The starting design is a 93-residue minibinder that sits against the β-strands of its target, the coenzyme Q-binding protein COQ10 START domain-containing protein from Halobacteria. All structures and effects on binding described here are computed, not measured.

Target sequence: MTVYHRRTTVEAPFSQVWEFHSQISGLEALTPSWMFLSIDSVHYPEPSAAQSKTLVRDSEIEMSMRPLGVLPRQHWVSRIIARERNDTTGYFIDKMIGGPFQQWEHTHRFFADGEQTILDDQVEYQLPGGRLGRRMSVLGLIGFEAMFRGRHRTTKALLEDEA

Starting design: MLTITYYYNKDGKTVKAQVKSDDGSVDQNVILPAKEEGDGITFDLFLPPKDLDITVTVPADETIDPDALPPALQPDPDADPDDIVSGEVTVDV

Structure prediction before any mutation:
């Protein structure tokens, strides 16, 4: 079990940052192009969530990625297993069903700080066993750092210019 | 010194907490993910205005009278009473 963690400050209000991350359009905007994300379908558990297109608890997203455009395309379902907020803090957790990891839980935490928001990403993951897992462990930390650094830069670019 | 009044539902792994400081500079409700570890519930308390970033472990085997809980910490109406943990702790910071 390995943990990856990265935190950044976004100069945008809490509700704006939270709402941006609650939509498929946010996921698409924040995923670096070199991952070649494809969203195959979205299941919303209730009609009201489908109408607002809000990824509430128990939403499921069928997706795939081809890392670096050259590795085999990997498919999985991302399920929102928790989503809670109040006026100043909030979080949601997605879990990978299928895909290349034995375990994957990504916790997104949001903290209001005046007119800005602290965004915190934590991933707990377990690589598969054997040769595939050993190869992934060598590249995993470098890839995560590049991905989350890119996500945070894009979040800032999209949301801070609107202030 | 922080006083933390907390509510945790074992089914949801979510902590709701009211955090108050002795000098009144912190008076905030938070909602955070938590983990059960042994007899404790652990969560990361991050309070940016006070520049606090601490890990808190609270007892997992206590409950207090629901009437004594702040309104923000009132139980989910559908919660199983056997899954509820609540209490109050003091943390030196």
């Amino acid at each position: 079990m390995t943990v990856y963690h990265r935190r950044t400050t976004v100069e945008a209000p809490f509700s704006q940052v939270w709402e941006f991350h609650s939509q498929i359009s946010g996921l698409e905007a924040l995923t670096p192009s070199w991952m070649f994300l494809s969203i195959d379908s979205v299941h919303y558990p209730e009609p009201s969530a489908a109408q607002s297109k809000t990824l509430v608890r128990d939403s499921e997203i069928e997706m795939s990625m081809r890392p670096l455009g050259v590795l085999p395309r990997q498919h999985w379902v991302s399920r929102i297993i928790a989503r809670e907020r109040n006026d100043t803090t909030g979080y949601f957790i997605d879990k990978m069903i299928g895909g290349p990891f034995q375990q994957w839980e990504h916790t997104h935490r949001f903290f209001a700080d005046g007119e800005q928001t602290i965004l915190d990403d934590q991933v707990e993951y377990q690589l598969p066993g054997g040769r595939l897992g050993r190869r992934m462990s060598v590249l995993g930390l470098i890839g995560f750092e590049a991905m989350f650094r890119g996500r945070h830069r894009t979040t800032k670019a999209l949301l801070e210019d609107e202030a | 010194m922080l006083t933390i009044t907390y509510y945790y539902n074992k089914d949801g792994k979510t902590v709701k907490a009211q955090v108050k400081s002795d000098d009144g500079s912190v008076d905030q409700n938070v909602i955070l993910p938590a983990k059960e570890e042994g007899d404790g519930i652990t969560f990361d308390l991050f309070l940016p205005p006070k520049d606090l970033d601490i890990t808190v472990t609270v007892p997992a085997d206590e409950t207090i009278d629901p009437d004594a809980l702040p309104p923000a910490l009132q139980p989910d109406p559908d919660a199983d009473p056997d899954d509820i943990v609540s209490g109050e702790v003091t943390v030196d910071v």

The binder's third strand forms backbone hydrogen bonds to target Asn86 and Thr89. Binder Leu32, Phe46 and Pro48 gather around target Phe111, while binder Lys35, Asp44 and Asp53 form salt bridges with target Glu124, Arg109 and Arg7, respectively. Each variant is made from, and compared with, the best design so far, called the template.

The takeaway for Pro48→Asp is that predicted binding deteriorates. This loop proline rests against target Phe111, Asp113 and Ile118, whereas aspartate touches only Asp113. The swap probably suffers by trading nonpolar contact for repulsion between two acids.

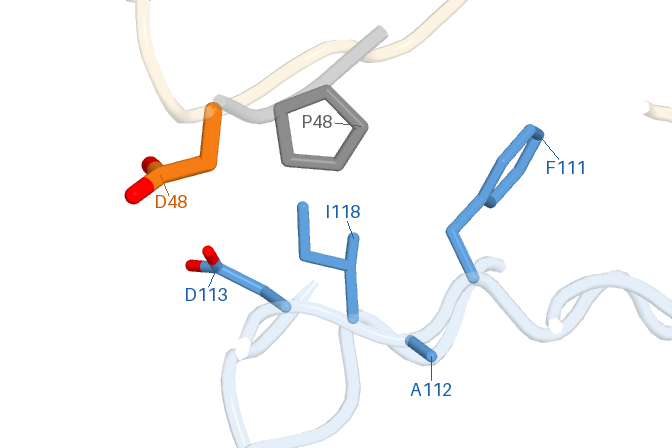
Pro48→Asp, with the old side chain in gray, the new one in orange, and target Phe111, Asp113 and Ile118 in blue. Only one of the repeated predictions is pictured each time, with dashes for its possible hydrogen bonds; the discussion ignores those that don't recur across predictions.

With Asp44→Asn applied, binding is expected to be maintained. On the fifth strand, the amide replaces the salt bridge to target Arg109 with a hydrogen bond and packing against the same residue. A charge therefore seems dispensable here, but without a gain the template keeps aspartate.

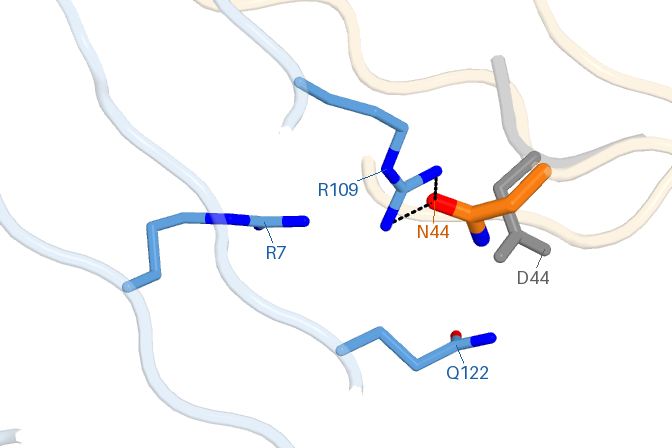
Asp44→Asn beside target Arg7, Arg109 and Gln122.

The binder bearing Ile31→His falls far short of the template in predicted binding. Isoleucine, on the third strand, lies against target Glu84, Arg85 and Asn86 while its backbone bonds to Thr89. The variant cannot be placed reliably, so its contacts are unknown, but a polar ring may support this strand pairing less well than a β-branched side chain.

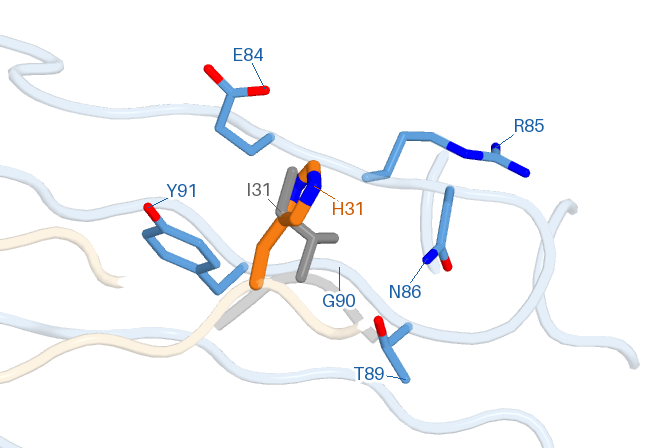
Ile31→His with target Glu84, Arg85, Asn86 and Thr89.

Pro49→Phe leaves modelled binding essentially unchanged. The loop proline only grazes target Asp113, and phenylalanine finds no lasting partner. Binder Pro48 loses contact with target Phe111 at no evident cost.

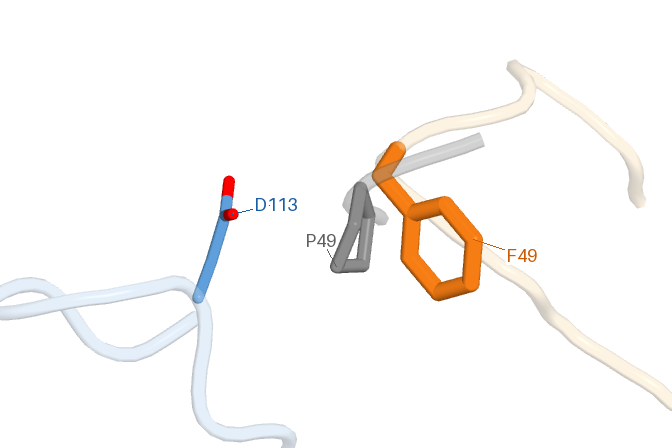
Pro49→Phe near target Asp113.

The verdict on Asp53→Pro is reduced predicted binding. The sixth strand gives up its salt bridge to target Arg7 for a faint touch on His5, which is a likely cause. Binder Gln28 and Pro48 also lose their links to target Thr88 and Phe111, and new ones from binder Asp51 to target Arg7 and binder Phe46 to target Asp120 apparently do not compensate.

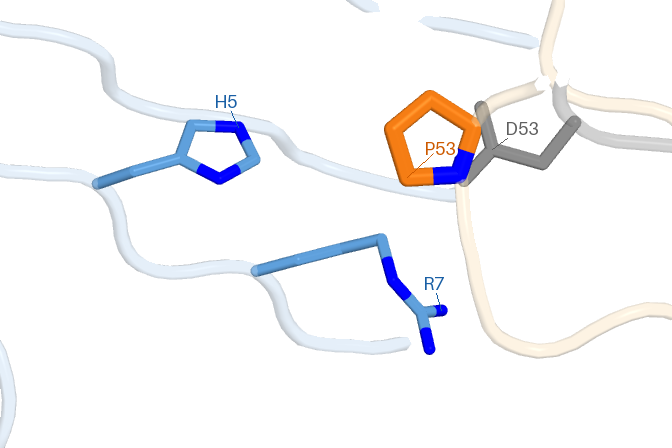
Asp53→Pro with target His5 and Arg7.

The computed outcome of Phe46→Lys is a loss of binding. This fifth-strand ring nestles against target Arg7, Phe111 and Ile118. Lysine still reaches the first two, but it misses Ile118 and brings a positive charge close to Arg7, both plausible penalties.

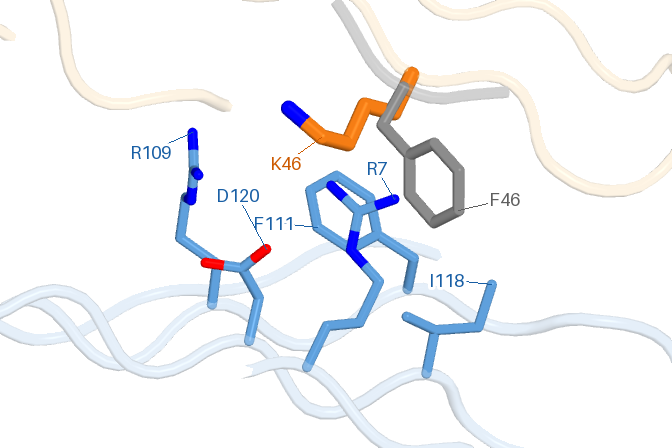
Phe46→Lys among target Arg7, Phe111 and Ile118.

For Asn29→Asp, the takeaway is that predicted binding holds steady. This third-strand residue bonds to target Asn86 through its backbone, which the similarly shaped aspartate also does. An added contact between binder Ile31 and target Tyr91 brings no clear benefit.

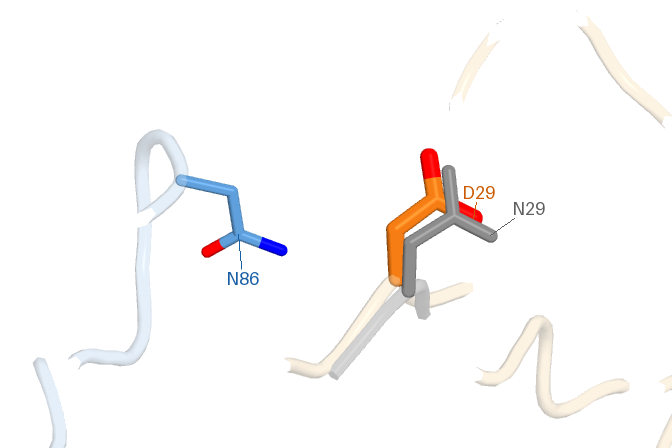
Asn29→Asp next to target Asn86.

With Pro33→Tyr in place, modelled binding stays about level. The third-strand proline touches target Tyr91 and Arg109, while tyrosine spreads over Ala82, Tyr91 and Ile93. Binder Ile31 and Phe46 gain contacts, but Thr14 and Leu32 lose packing and Asp44 loses its salt bridge, so the changes may cancel.

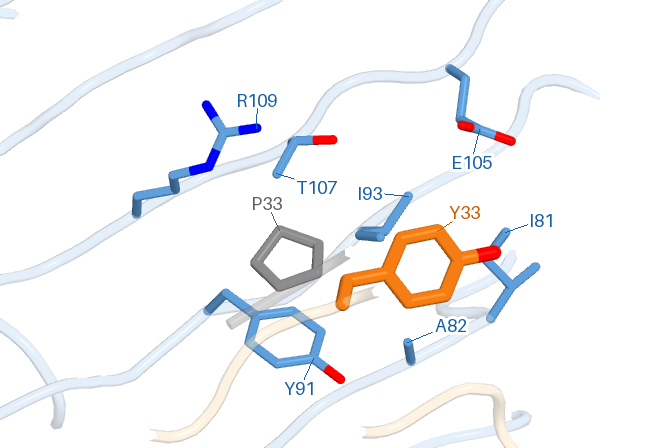
Pro33→Tyr with target Ala82, Tyr91, Ile93 and Arg109.

The binder bearing Val30→Ile is predicted to perform like the template. Both side chains lean on target Thr89 from the third strand, and the extra carbon finds no new partner. The hydrogen bond from binder Gln28 to target Thr88 and the contact from binder Pro48 to target Phe111 disappear with little apparent effect.

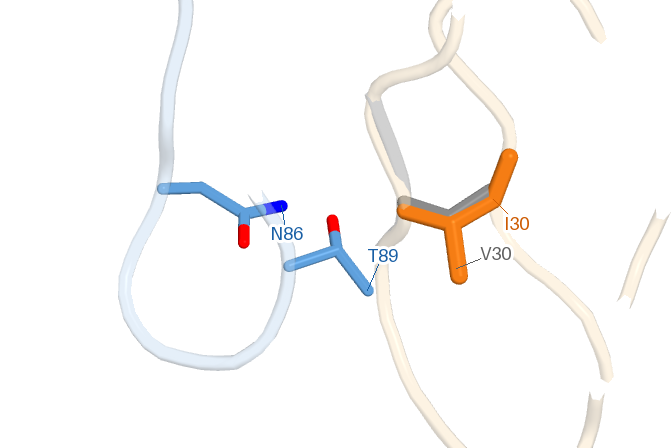
Val30→Ile beside target Asn86 and Thr89.

Lys35→Asp sharply weakens predicted binding. Lysine, on the fourth strand, pairs with target Glu124. No dependable bound arrangement emerges for the variant, but reversing the charge would presumably turn that attraction into repulsion.

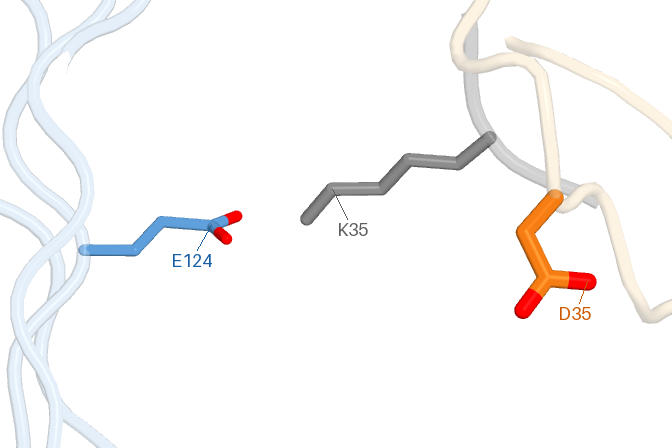
Lys35→Asp laid onto the template's pose, near target Glu124.

The verdict on Leu32→Met is improved predicted binding, and this variant becomes the template. Both third-strand side chains contact target Phe111, and the only other change is the loss of binder Gln28's hydrogen bond to target Thr88. The contacts do not explain the gain, though a flexible, sulfur-containing chain may fit the aromatic ring better.

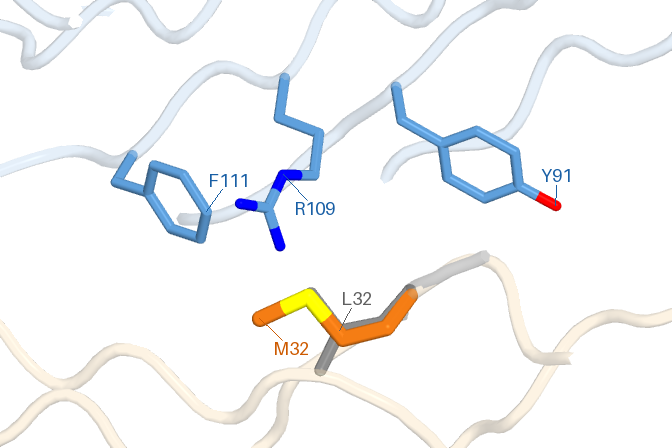
Leu32→Met with target Tyr91, Arg109 and Phe111.

The outcome of Asn29→Val is a drop in computed binding. In the Met32 template, the asparagine's backbone bonds to both target Asn86 and Thr88, and valine keeps only the first bond. Binder Ile31 also exchanges packing on target Thr89 for Tyr91. Since aspartate is tolerated in the earlier template, valine's branched, nonpolar shape may be what unsettles the strand.

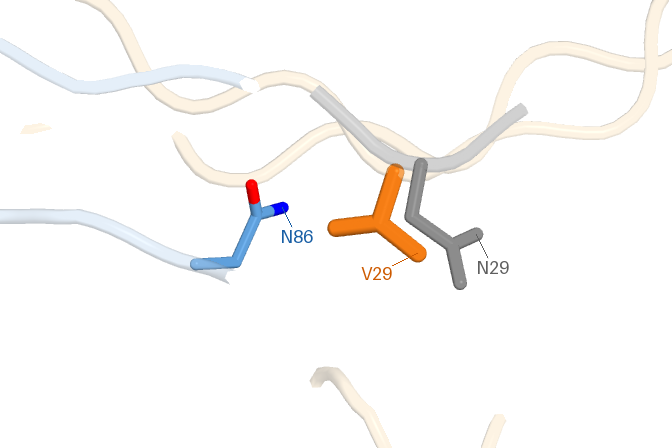
Asn29→Val next to target Asn86.

The takeaway for Pro33→Lys is that predicted binding deteriorates severely. Lysine leaves target Arg109 but keeps Tyr91, adding contact with Ile93, a salt bridge to Glu105 and a hydrogen bond to Thr107, while binder Met32 reaches Arg109. However, binder Lys35 loses its bridge to target Glu124, and binder Phe46 and Pro48 part from target Arg7 and Ile118. These wider losses seem to outweigh the local gains.

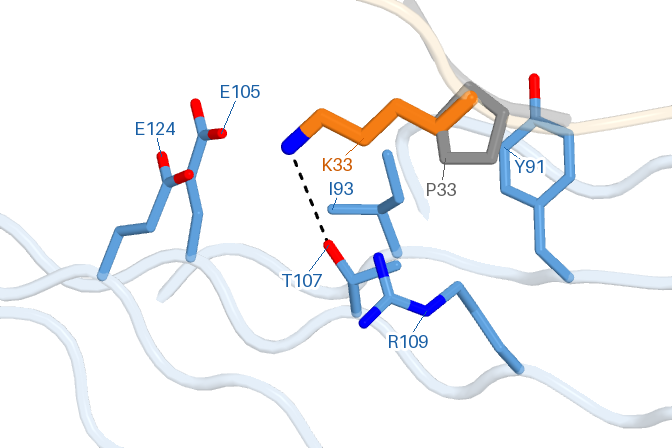
Pro33→Lys among target Tyr91, Ile93, Glu105, Thr107 and Glu124.

With Met32→Glu applied, expected binding is greatly reduced. Methionine lies against target Phe111, whereas the variant's position on the target is uncertain. A carboxylate is probably costly to bury against a ring that accepts both leucine and methionine.

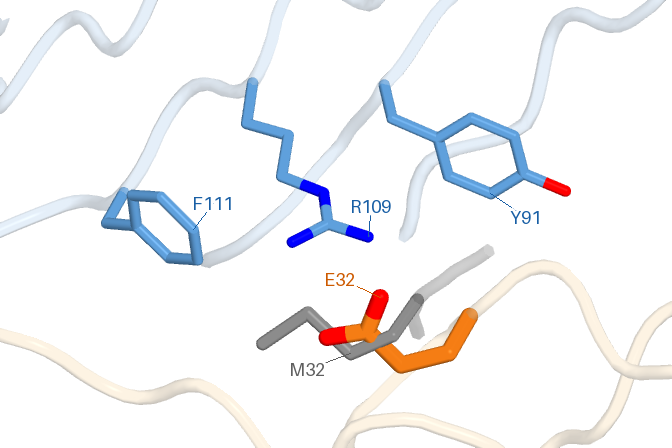
Met32→Glu with target Tyr91, Arg109 and Phe111.

The binder bearing Thr14→Phe is predicted to underperform the template by a wide margin. On the second strand, threonine touches target Glu84 and Tyr91 and hydrogen-bonds to the latter. The variant yields no trustworthy complex, so crowding by the ring and loss of the hydroxyl remain possible explanations only.

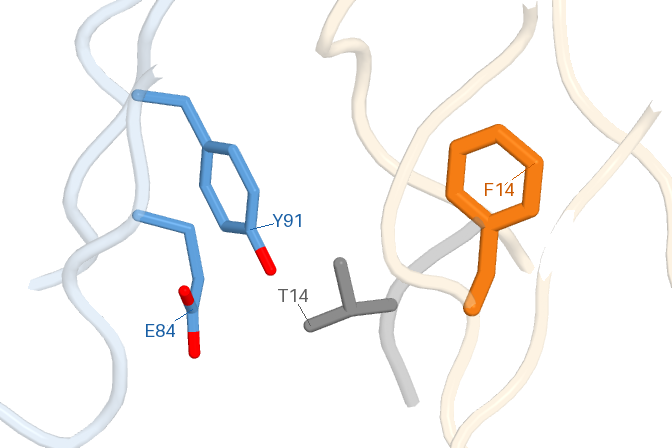
Thr14→Phe laid onto the template's pose, beside target Glu84 and Tyr91.

Val30→Gln strengthens predicted binding and is carried forward. Glutamine rests on target Thr89 as valine and isoleucine do, so the contacts leave the gain unexplained. Its longer, polar side chain may better suit this polar stretch of the target.

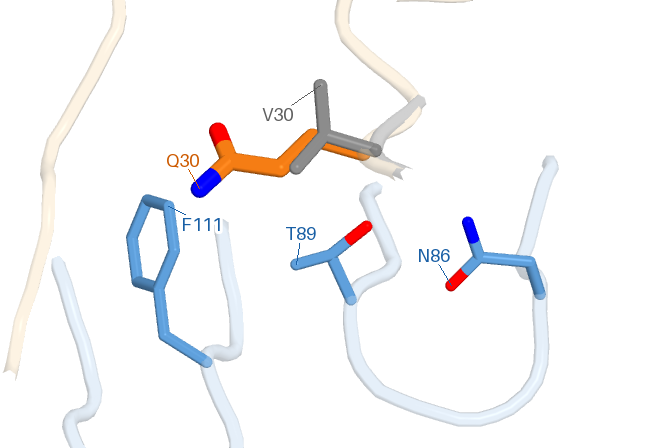
Val30→Gln with target Asn86, Thr89 and Phe111.

The best design overall carries Leu32→Met + Val30→Gln. Its interface is modelled with confidence, and its predicted binding is far better than that of the starting design.

Final design: MLTITYYYNKDGKTVKAQVKSDDGSVDQNQIMPAKEEGDGITFDLFLPPKDLDITVTVPADETIDPDALPPALQPDPDADPDDIVSGEVTVDV

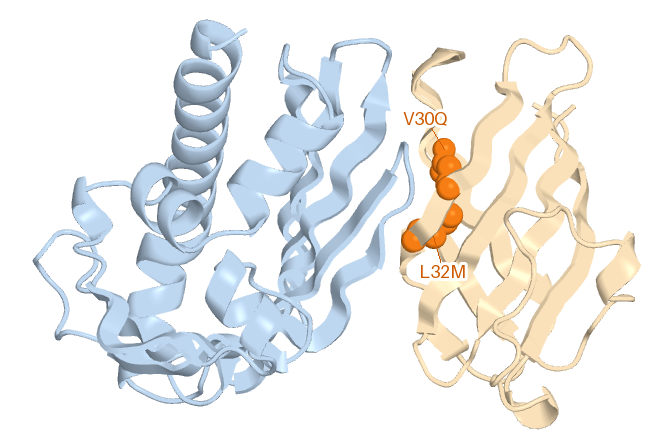
The whole final complex, with the target in pale blue, the binder in pale orange and the side chains changed by Leu32→Met + Val30→Gln as orange spheres.

For this target, the predictions favor a binder strand whose backbone bonds to target Asn86, Thr88 and Thr89, with asparagine or possibly aspartate at binder position 29, glutamine at 30 and isoleucine at 31. They favor nonpolar side chains around target Phe111 and Ile118, supplied by binder Phe46, Pro48 and Met32, although the methionine's contact does not persist in the final model. Binder Thr14 provides a small hydrogen-bonding partner for target Tyr91, and binder Lys35 and Asp53 provide opposite charges for target Glu124 and Arg7.

The binder tolerates tyrosine at 33, asparagine at 44 and phenylalanine at 49, each without predicted gain. The predictions argue against charges on the nonpolar patch, like charges facing target Arg7, Asp113 or Glu124, aromatic rings at binder positions 14 and 31, valine at 29 and proline at 53. They also disfavor new contacts that come at the expense of the wider interface, as with lysine at 33.